# Mutating a minibinder against the RNA-binding protein KhpA

The target was the RNA-binding protein KhpA from the Terrabacteria group.

Target sequence: MAIVDPGFDDVDAGEPDEREPEPQPSEAGEGTASGAPVEELRGLVLYLAGNLVDDPEGVDVEAQQRGAAVHLTLRVPADELGKVIGRQGRIARAIRTAVTIAGARSNLRASLDIEG

Starting minibinder: PSPPEFNDAEDIETKIEALKEAIEILEEVAEEYKKKGTNPEKYEGLAKIVPELKEMLEEYKAKQ

Backbone model:
């Protein structure tokens, strides 16, 4: 009866059957996008920012990766933001360049936002 | 960017120029800390990363 309906409630195995539509089909990065290179990029940003601010414990870096693209967000206390940005943005530019080039060594396109 | 067509040599030259600029900026910042004498650990921390960036620069030059 109801059980025959197939009913056996198809126990959602909980596996992703949610119809999320579809990732983009051309995502090829999952094998190359594993975490060790991304963690090295986060560590680089933490190291640079920590040496620029007075209180390194107030610094945080998050990383989000989609395929080969890695977006890093550096957060520092607002009263230390100028120490990371520098006059005319020159320090921020140096940090972004170091991140971009370090990412390219692992075939990642890294970008950095700096927030305070 | 257009991944397929960008030439590797051009990308390498762009990275070389950007890395040279980054090294110069970080050396200037480290020198400012050294001259002020107020944060010797910041000078030392920044001075440690500069040689690593210079090694990356030489690696990229060798790929030209």
């Amino acid at each position: 009866m109801a059980i025959v309906d197939p009913g056996f409630d198809d126990v959602d195995a909980g596996e992703p059957d949610e119809r999320e539509p579809e990732p983009q089909p051309s995502e090829a990065g999952e094998g190359t996008a594993s975490g060790a290179p991304v963690e090295e990029l986060r560590g680089l940003v933490l190291y640079l920012a920590g040496n620029l601010v007075d209180d390194p414990e107030g610094v945080d870096v998050e990383a989000q990766q989609r395929g080969a693209a890695v977006h890093l967000t550096l957060r520092v206390p607002a009263d230390e933001l100028g120490k990371v940005i520098g006059r005319q943005g020159r320090i921020a530019r140096a940090i972004r360049t170091a991140v971009t080039i370090a990412g390219a060594r692992s075939n990642l396109r890294a970008s950095l936002d700096i927030e305070g | 960017p257009s991944p397929p067509e960008f030439n590797d040599a051009e990308d390498i030259e762009t990275k070389i120029e950007a890395l040279k600029e980054a090294i110069e900026i970080l050396e200037e910042v480290a020198e400012e800390y050294k001259k002020k004498g107020t944060n010797p650990e910041k000078y030392e921390g920044l001075a440690k990363i500069v040689p690593e960036l210079k090694e990356m620069l030489e690696e990229y030059k060798a790929k030209q």

All structures and effects on binding described here were computed rather than measured, and they may be mistaken.

## Along the binder's two helices

The first variant combined Y33F in helix 1 with I49V in helix 2 and was predicted to be neutral. The mutations removed a hydroxyl group and shortened a hydrophobic side chain, respectively. Neither the variant nor the starting design could be placed reliably on the target, and the starting design remained the parent.

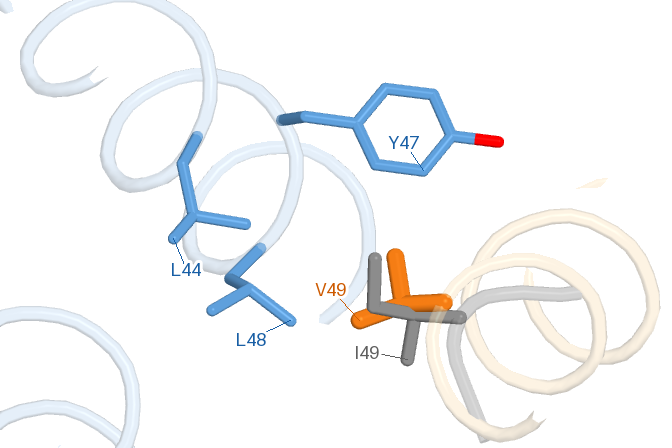
The I49V site with target Leu44, Tyr47 and Leu48, showing the old side chain in gray, the new one in orange and the target's residues in blue. Throughout, dashed lines are the polar contacts of just the one model drawn; the text goes by what most predictions agree on, which may be fewer bonds.

K42I and L53K, both in helix 2, were together predicted to be deleterious. One replaced a charge with a hydrophobic group and the other did the reverse. With the binding mode still uncertain, no contact could account for the loss.

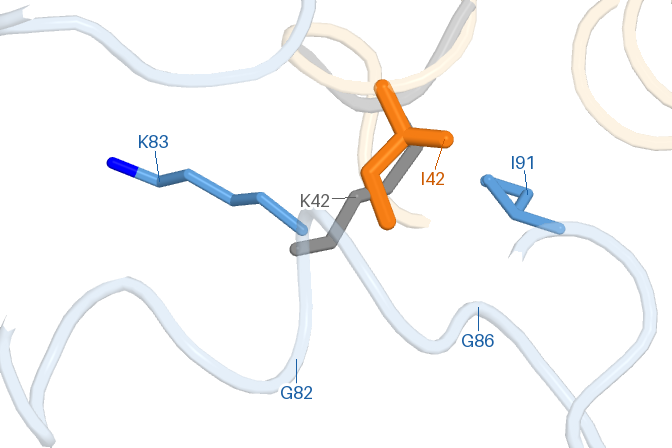
K42I with target Gly82, Lys83, Gly86 and Ile91, the old binder laid onto the new pose.

Pairing L26A in helix 1 with G45E in helix 2 was also predicted to be deleterious. The variant had no dependable pose. The loss of leucine's hydrophobic bulk, the new acidic side chain, or both could have been responsible.

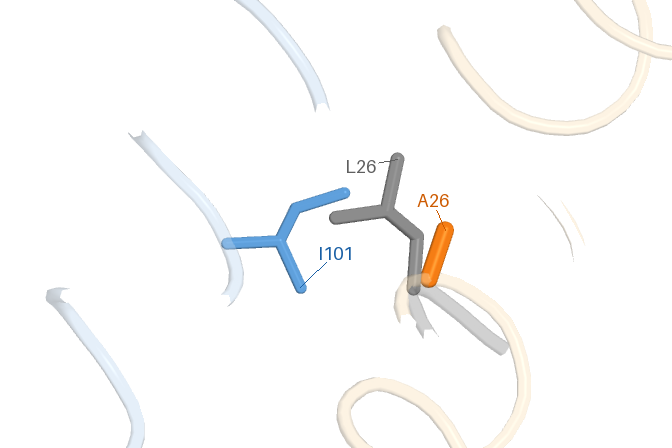
L26A with target Ile101, the old binder superposed on the new pose.

For L26R with L46R, the predicted effect was deleterious. Each helix exchanged a leucine for a long, charged arginine. Charges are costly to bury, which offered a possible reason, although the modelled complex was too uncertain to confirm it.

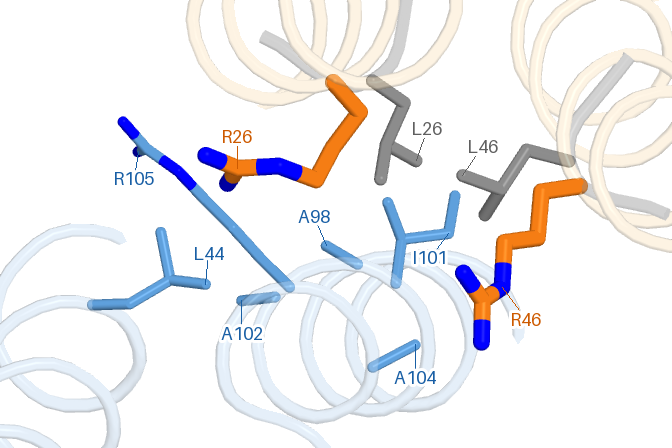
L26R and L46R with target residues including Leu44, Ala98, Ile101 and Arg105, the old binder laid onto the new pose.

L26K on its own was predicted to be deleterious. It too lacked a reliable pose, but it isolated the effect of binder position 26. Together with the alanine and arginine variants, it suggested that this position needed a sizeable nonpolar side chain.

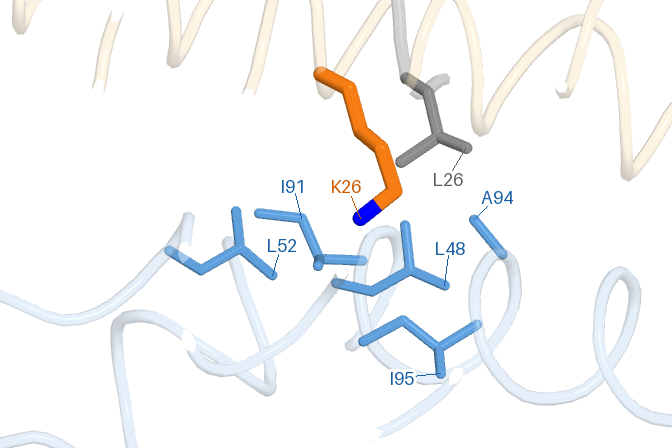
L26K with target Leu48, Leu52, Ile91, Ala94 and Ile95.

The helix 1 mutations D11Y and I25V were predicted to be neutral as a pair. Replacing an acid with an aromatic ring while trimming an isoleucine left the binder's placement unresolved, and the parent was kept.

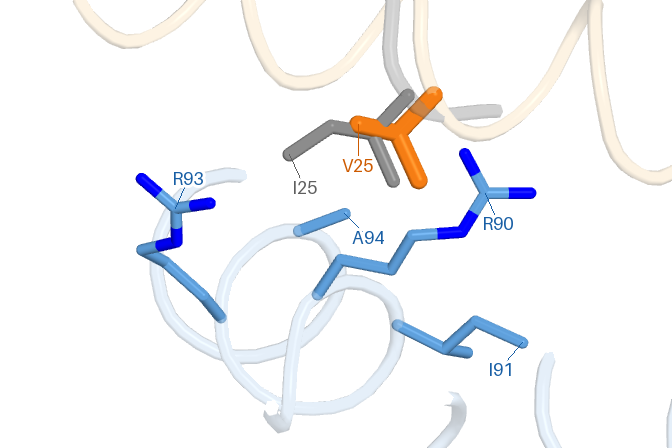
I25V with target Arg90, Ile91, Arg93 and Ala94.

K42E reversed a charge in helix 2 and was predicted to be neutral. Because neither version docked convincingly, the result said little about what binder position 42 would prefer in a well-defined interface.

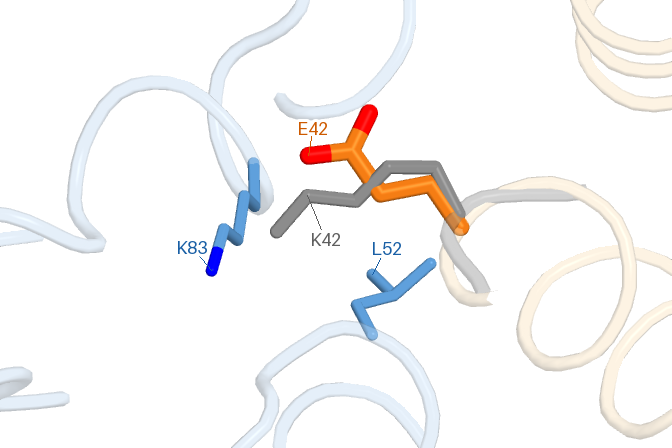
K42E with target Leu52 and Lys83, the old binder overlaid on the new pose.

K15N in helix 1, combined with E52K in helix 2, was predicted to be beneficial, and this variant became the parent. The binder now had a credible pose, in which its Asn15 lay against target Ile101 while its Lys52 made no persistent contact. A shorter, uncharged residue may have suited the hydrophobic Ile101 better than lysine, but the two mutations were not tested separately.

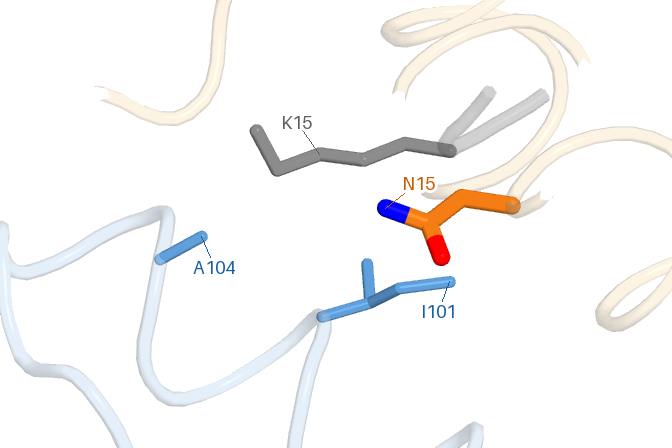
K15N with target Ile101 and Ala104.

## The binder's two ends

Y60I, near the end of helix 2, was predicted to be neutral and was not retained. Binder Tyr60 had rested on target Ile101, and isoleucine did the same. This contact appeared to need nonpolar surface more than an aromatic ring or a hydroxyl.

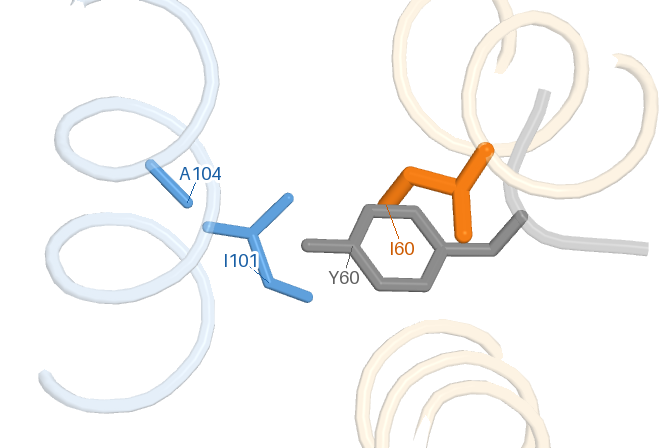
Y60I with target Ile101 and Ala104.

In the N-terminal loop, P1D was predicted to be neutral. Neither proline nor aspartate engaged the target consistently, so the added charge seemed to have no partner.

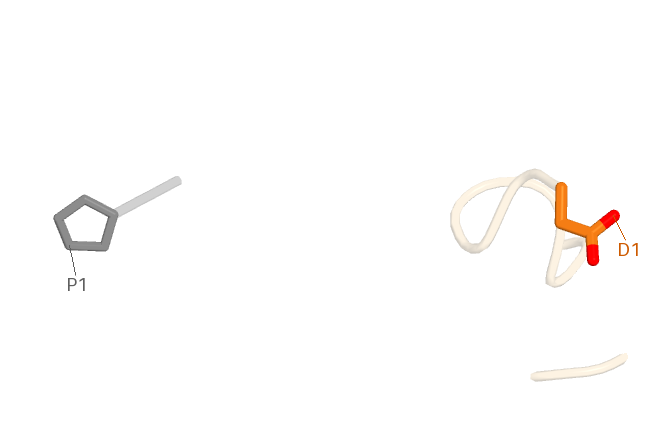
P1D, with the old binder laid onto the new pose and no target residue near enough to draw.

The prediction for P1S was likewise neutral. Serine formed no lasting contact either, supporting the view that the binder's first residue lay outside the interface. The parent kept Pro1.

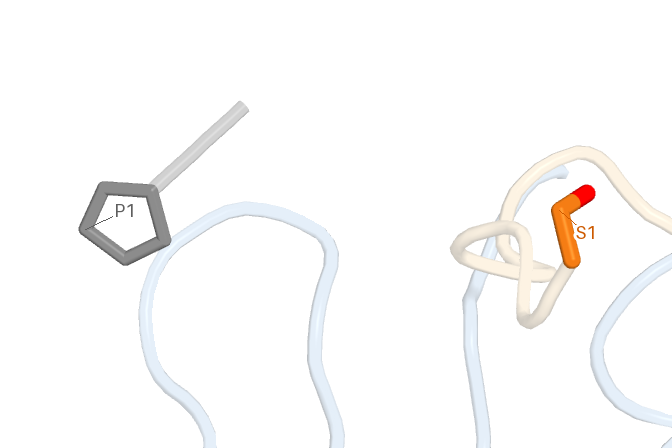
P1S, with the old binder superposed on the new pose and no target residue within range.

## Facing target Ala94 and its neighbours

L26F in helix 1 was predicted to be beneficial and was carried forward. Binder Leu26 had touched target Leu48, whereas Phe26 kept that contact and also reached target Ala94 and Ile95. The larger ring probably filled a hydrophobic space between the target's helices more completely. That reading fitted the earlier losses in variants with a small or charged residue here.

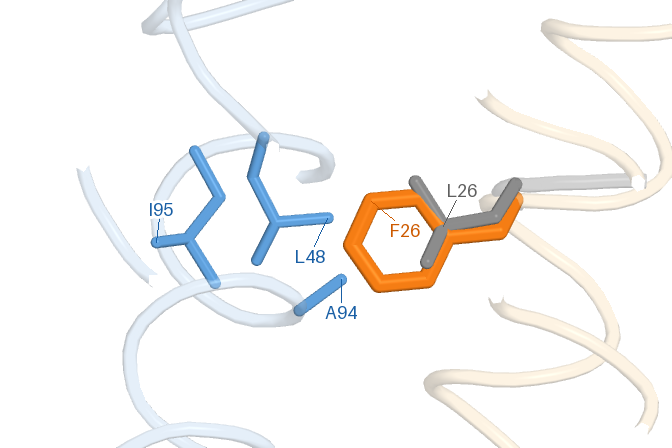
L26F with target Leu48, Ala94 and Ile95.

The variant carrying I25E in helix 1 and I49T in helix 2 was predicted to be deleterious. Binder Ile25 had packed against target Arg90, Ile91 and Ala94, but Glu25 retained only Arg90. Binder Thr49 hydrogen-bonded to target Asn51, giving up the contacts of Ile49 with target Tyr47 and Leu48.

The pose also shifted. Binder Glu32 gained a salt bridge to target Arg87, binder Phe26 met target Leu52, and binder Lys52 met target Tyr47. Meanwhile, binder Ala22 left target Thr97, Phe26 left target Ile95, and binder Tyr33 lost its hydrogen bond to the backbone of target Leu52. The new interactions apparently failed to repay the lost hydrophobic packing, though neither mutation could be blamed alone.

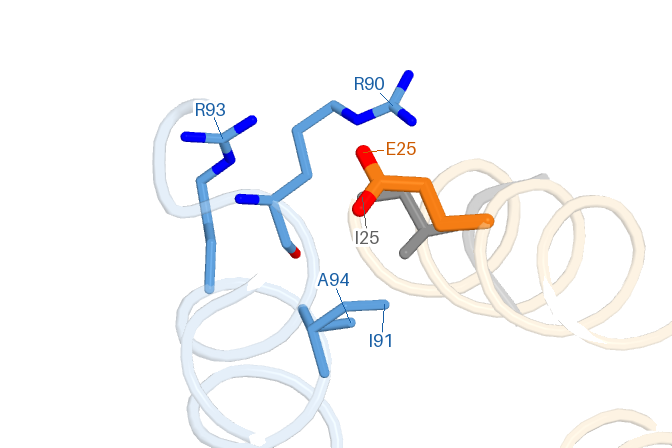
I25E with target Arg90, Ile91, Arg93 and Ala94.

Together, A22G and E28L in helix 1 were predicted to be neutral, leaving the parent unchanged. Binder Ala22 had sat against target Ala94 and Thr97, while glycine only grazed Ala94. Binder Leu28 found no stable partner in place of the salt bridge from Glu28 to target Arg90.

Binder Ile25, Phe26 and Val29 also lost contact with target Ala94, Ile95 and Ile91, respectively. In exchange, binder Leu19 and Met56 reached target Ala98, and binder Tyr33 hydrogen-bonded to the backbone of target Asn51. These gains may have offset the losses.

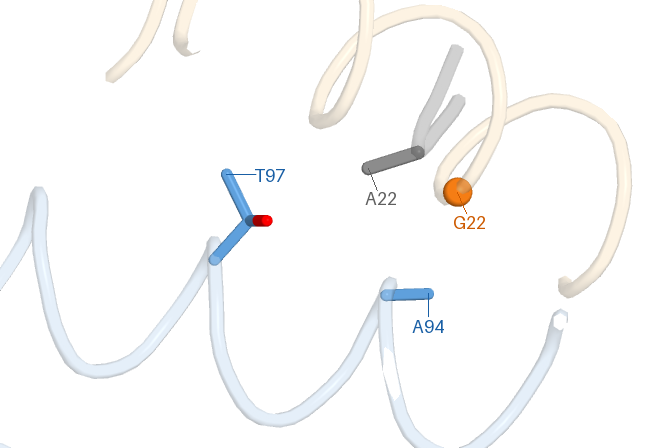
A22G with target Ala94 and Thr97.

A22Y was predicted to be strongly deleterious. The close fit of binder Ala22 against target Ala94 and Thr97 gave way to a complex with no reliable pose. Since glycine had been tolerated in the previous variant, the likely problem was size: a tyrosine ring would hold the two helices apart.

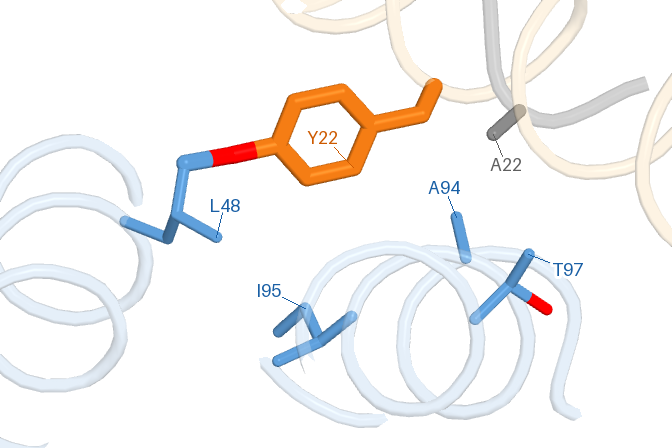
A22Y with target Leu48, Ala94, Ile95 and Thr97.

I25T in helix 1 with M56I in helix 2 was predicted to be beneficial, and both mutations entered the parent. Binder Thr25 preserved the packing of isoleucine on target Arg90, Ile91 and Ala94. Threonine is branched like isoleucine and keeps a methyl group, which may explain why it held contacts that glutamate had not. Binder Met56 had touched target Ile101, Ala102 and Arg105, while Ile56 in this variant touched only Arg105. The contacts therefore did not explain the gain or show which mutation produced it.

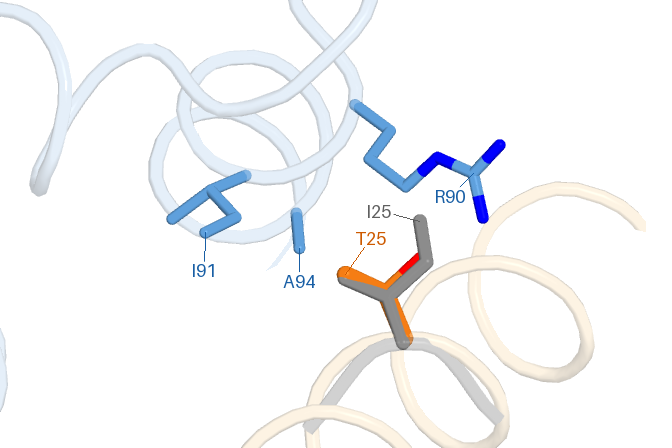
I25T with target Arg90, Ile91 and Ala94.

## The margins of the interface

For I12L in helix 1, the predicted effect was beneficial, and the mutation was kept. Neither side chain made steady contact with the target. Leucine generally favors helices more than isoleucine does, so the gain may have arisen within the binder itself.

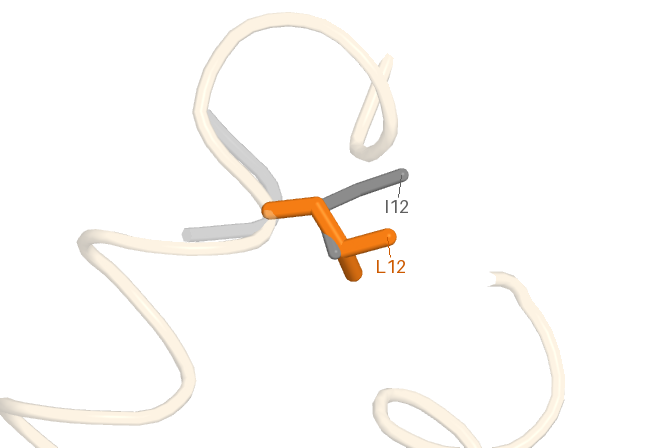
I12L, with no target residue close enough to draw.

P51N in helix 2 was predicted to be beneficial and was adopted. Binder position 51 had no persistent target contact before or after, but binder Tyr33 gained a hydrogen bond to the backbone of the target's own Asn51. Proline interrupts a helix's backbone hydrogen bonding, and removing it may have let the binder settle differently.

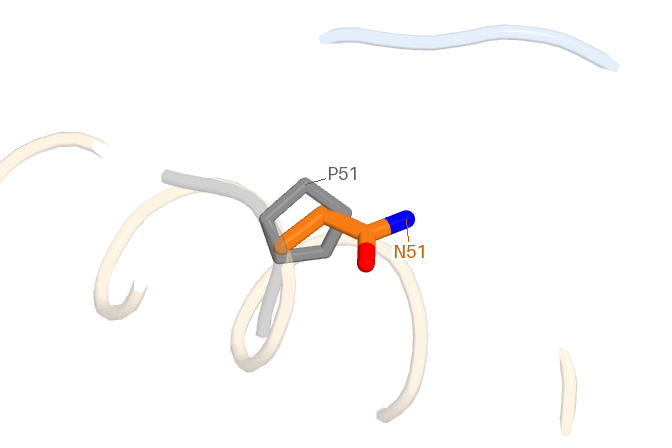
P51N, with the old binder laid onto the new pose and no target residue nearby to draw.

## The interface as a whole

The best design carried I12L, K15N, I25T, L26F, P51N, E52K and M56I. It was predicted to be a large improvement on the starting design, with a confidently modelled interface.

Its sequence was: PSPPEFNDAEDLETNIEALKEAIETFEEVAEEYKKKGTNPEKYEGLAKIVNKLKEILEEYKAKQ

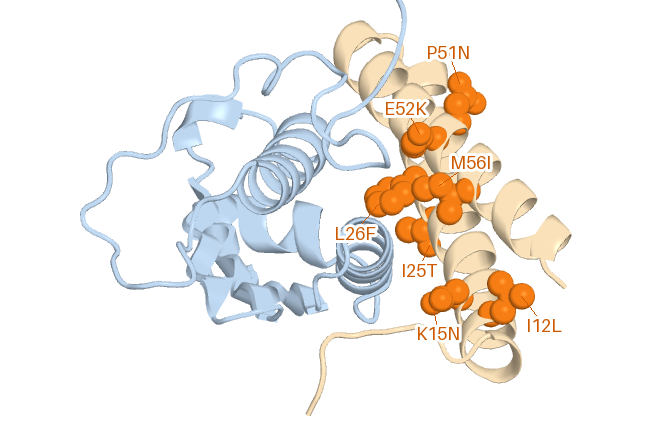
The whole final complex, with the target in pale blue, the binder in pale orange and side chains that differ from the start as orange spheres.

The predictions favored a hydrophobic centre with carefully matched side-chain sizes. Binder position 26 did best with phenylalanine, against target Leu48, Ala94 and Ile95. Position 22, facing target Ala94 and Thr97, needed to stay small, and position 25 accepted a branched, uncharged residue against target Arg90, Ile91 and Ala94. Binder Val29, Leu46 and Ile49 extended the nonpolar surface over target Tyr47, Leu48, Leu52 and Ile91. Further along, binder Asn15, Leu19, Ile56 and Tyr60 surrounded target Ile101, while binder Lys52, Leu53 and Ile56 covered target Phe8.

Polar contacts bordered this centre in the model. Binder Glu21, Glu28 and Glu59 formed salt bridges with target Arg93, Arg90 and Arg105, respectively. Binder Tyr33 hydrogen-bonded to the backbone of target Asn51 and Leu52, binder Lys42 to that of target Gly50 and Val53, and the backbone of binder Gly45 to target Tyr47. None was shown to be essential, and a variant lacking Glu28 was predicted to be neutral.

Away from the target surface, the predictions favored leucine at binder position 12 and asparagine over proline at 51. They argued against a bulky residue at 22, a positive charge at 26, and making 25 and 49 polar together.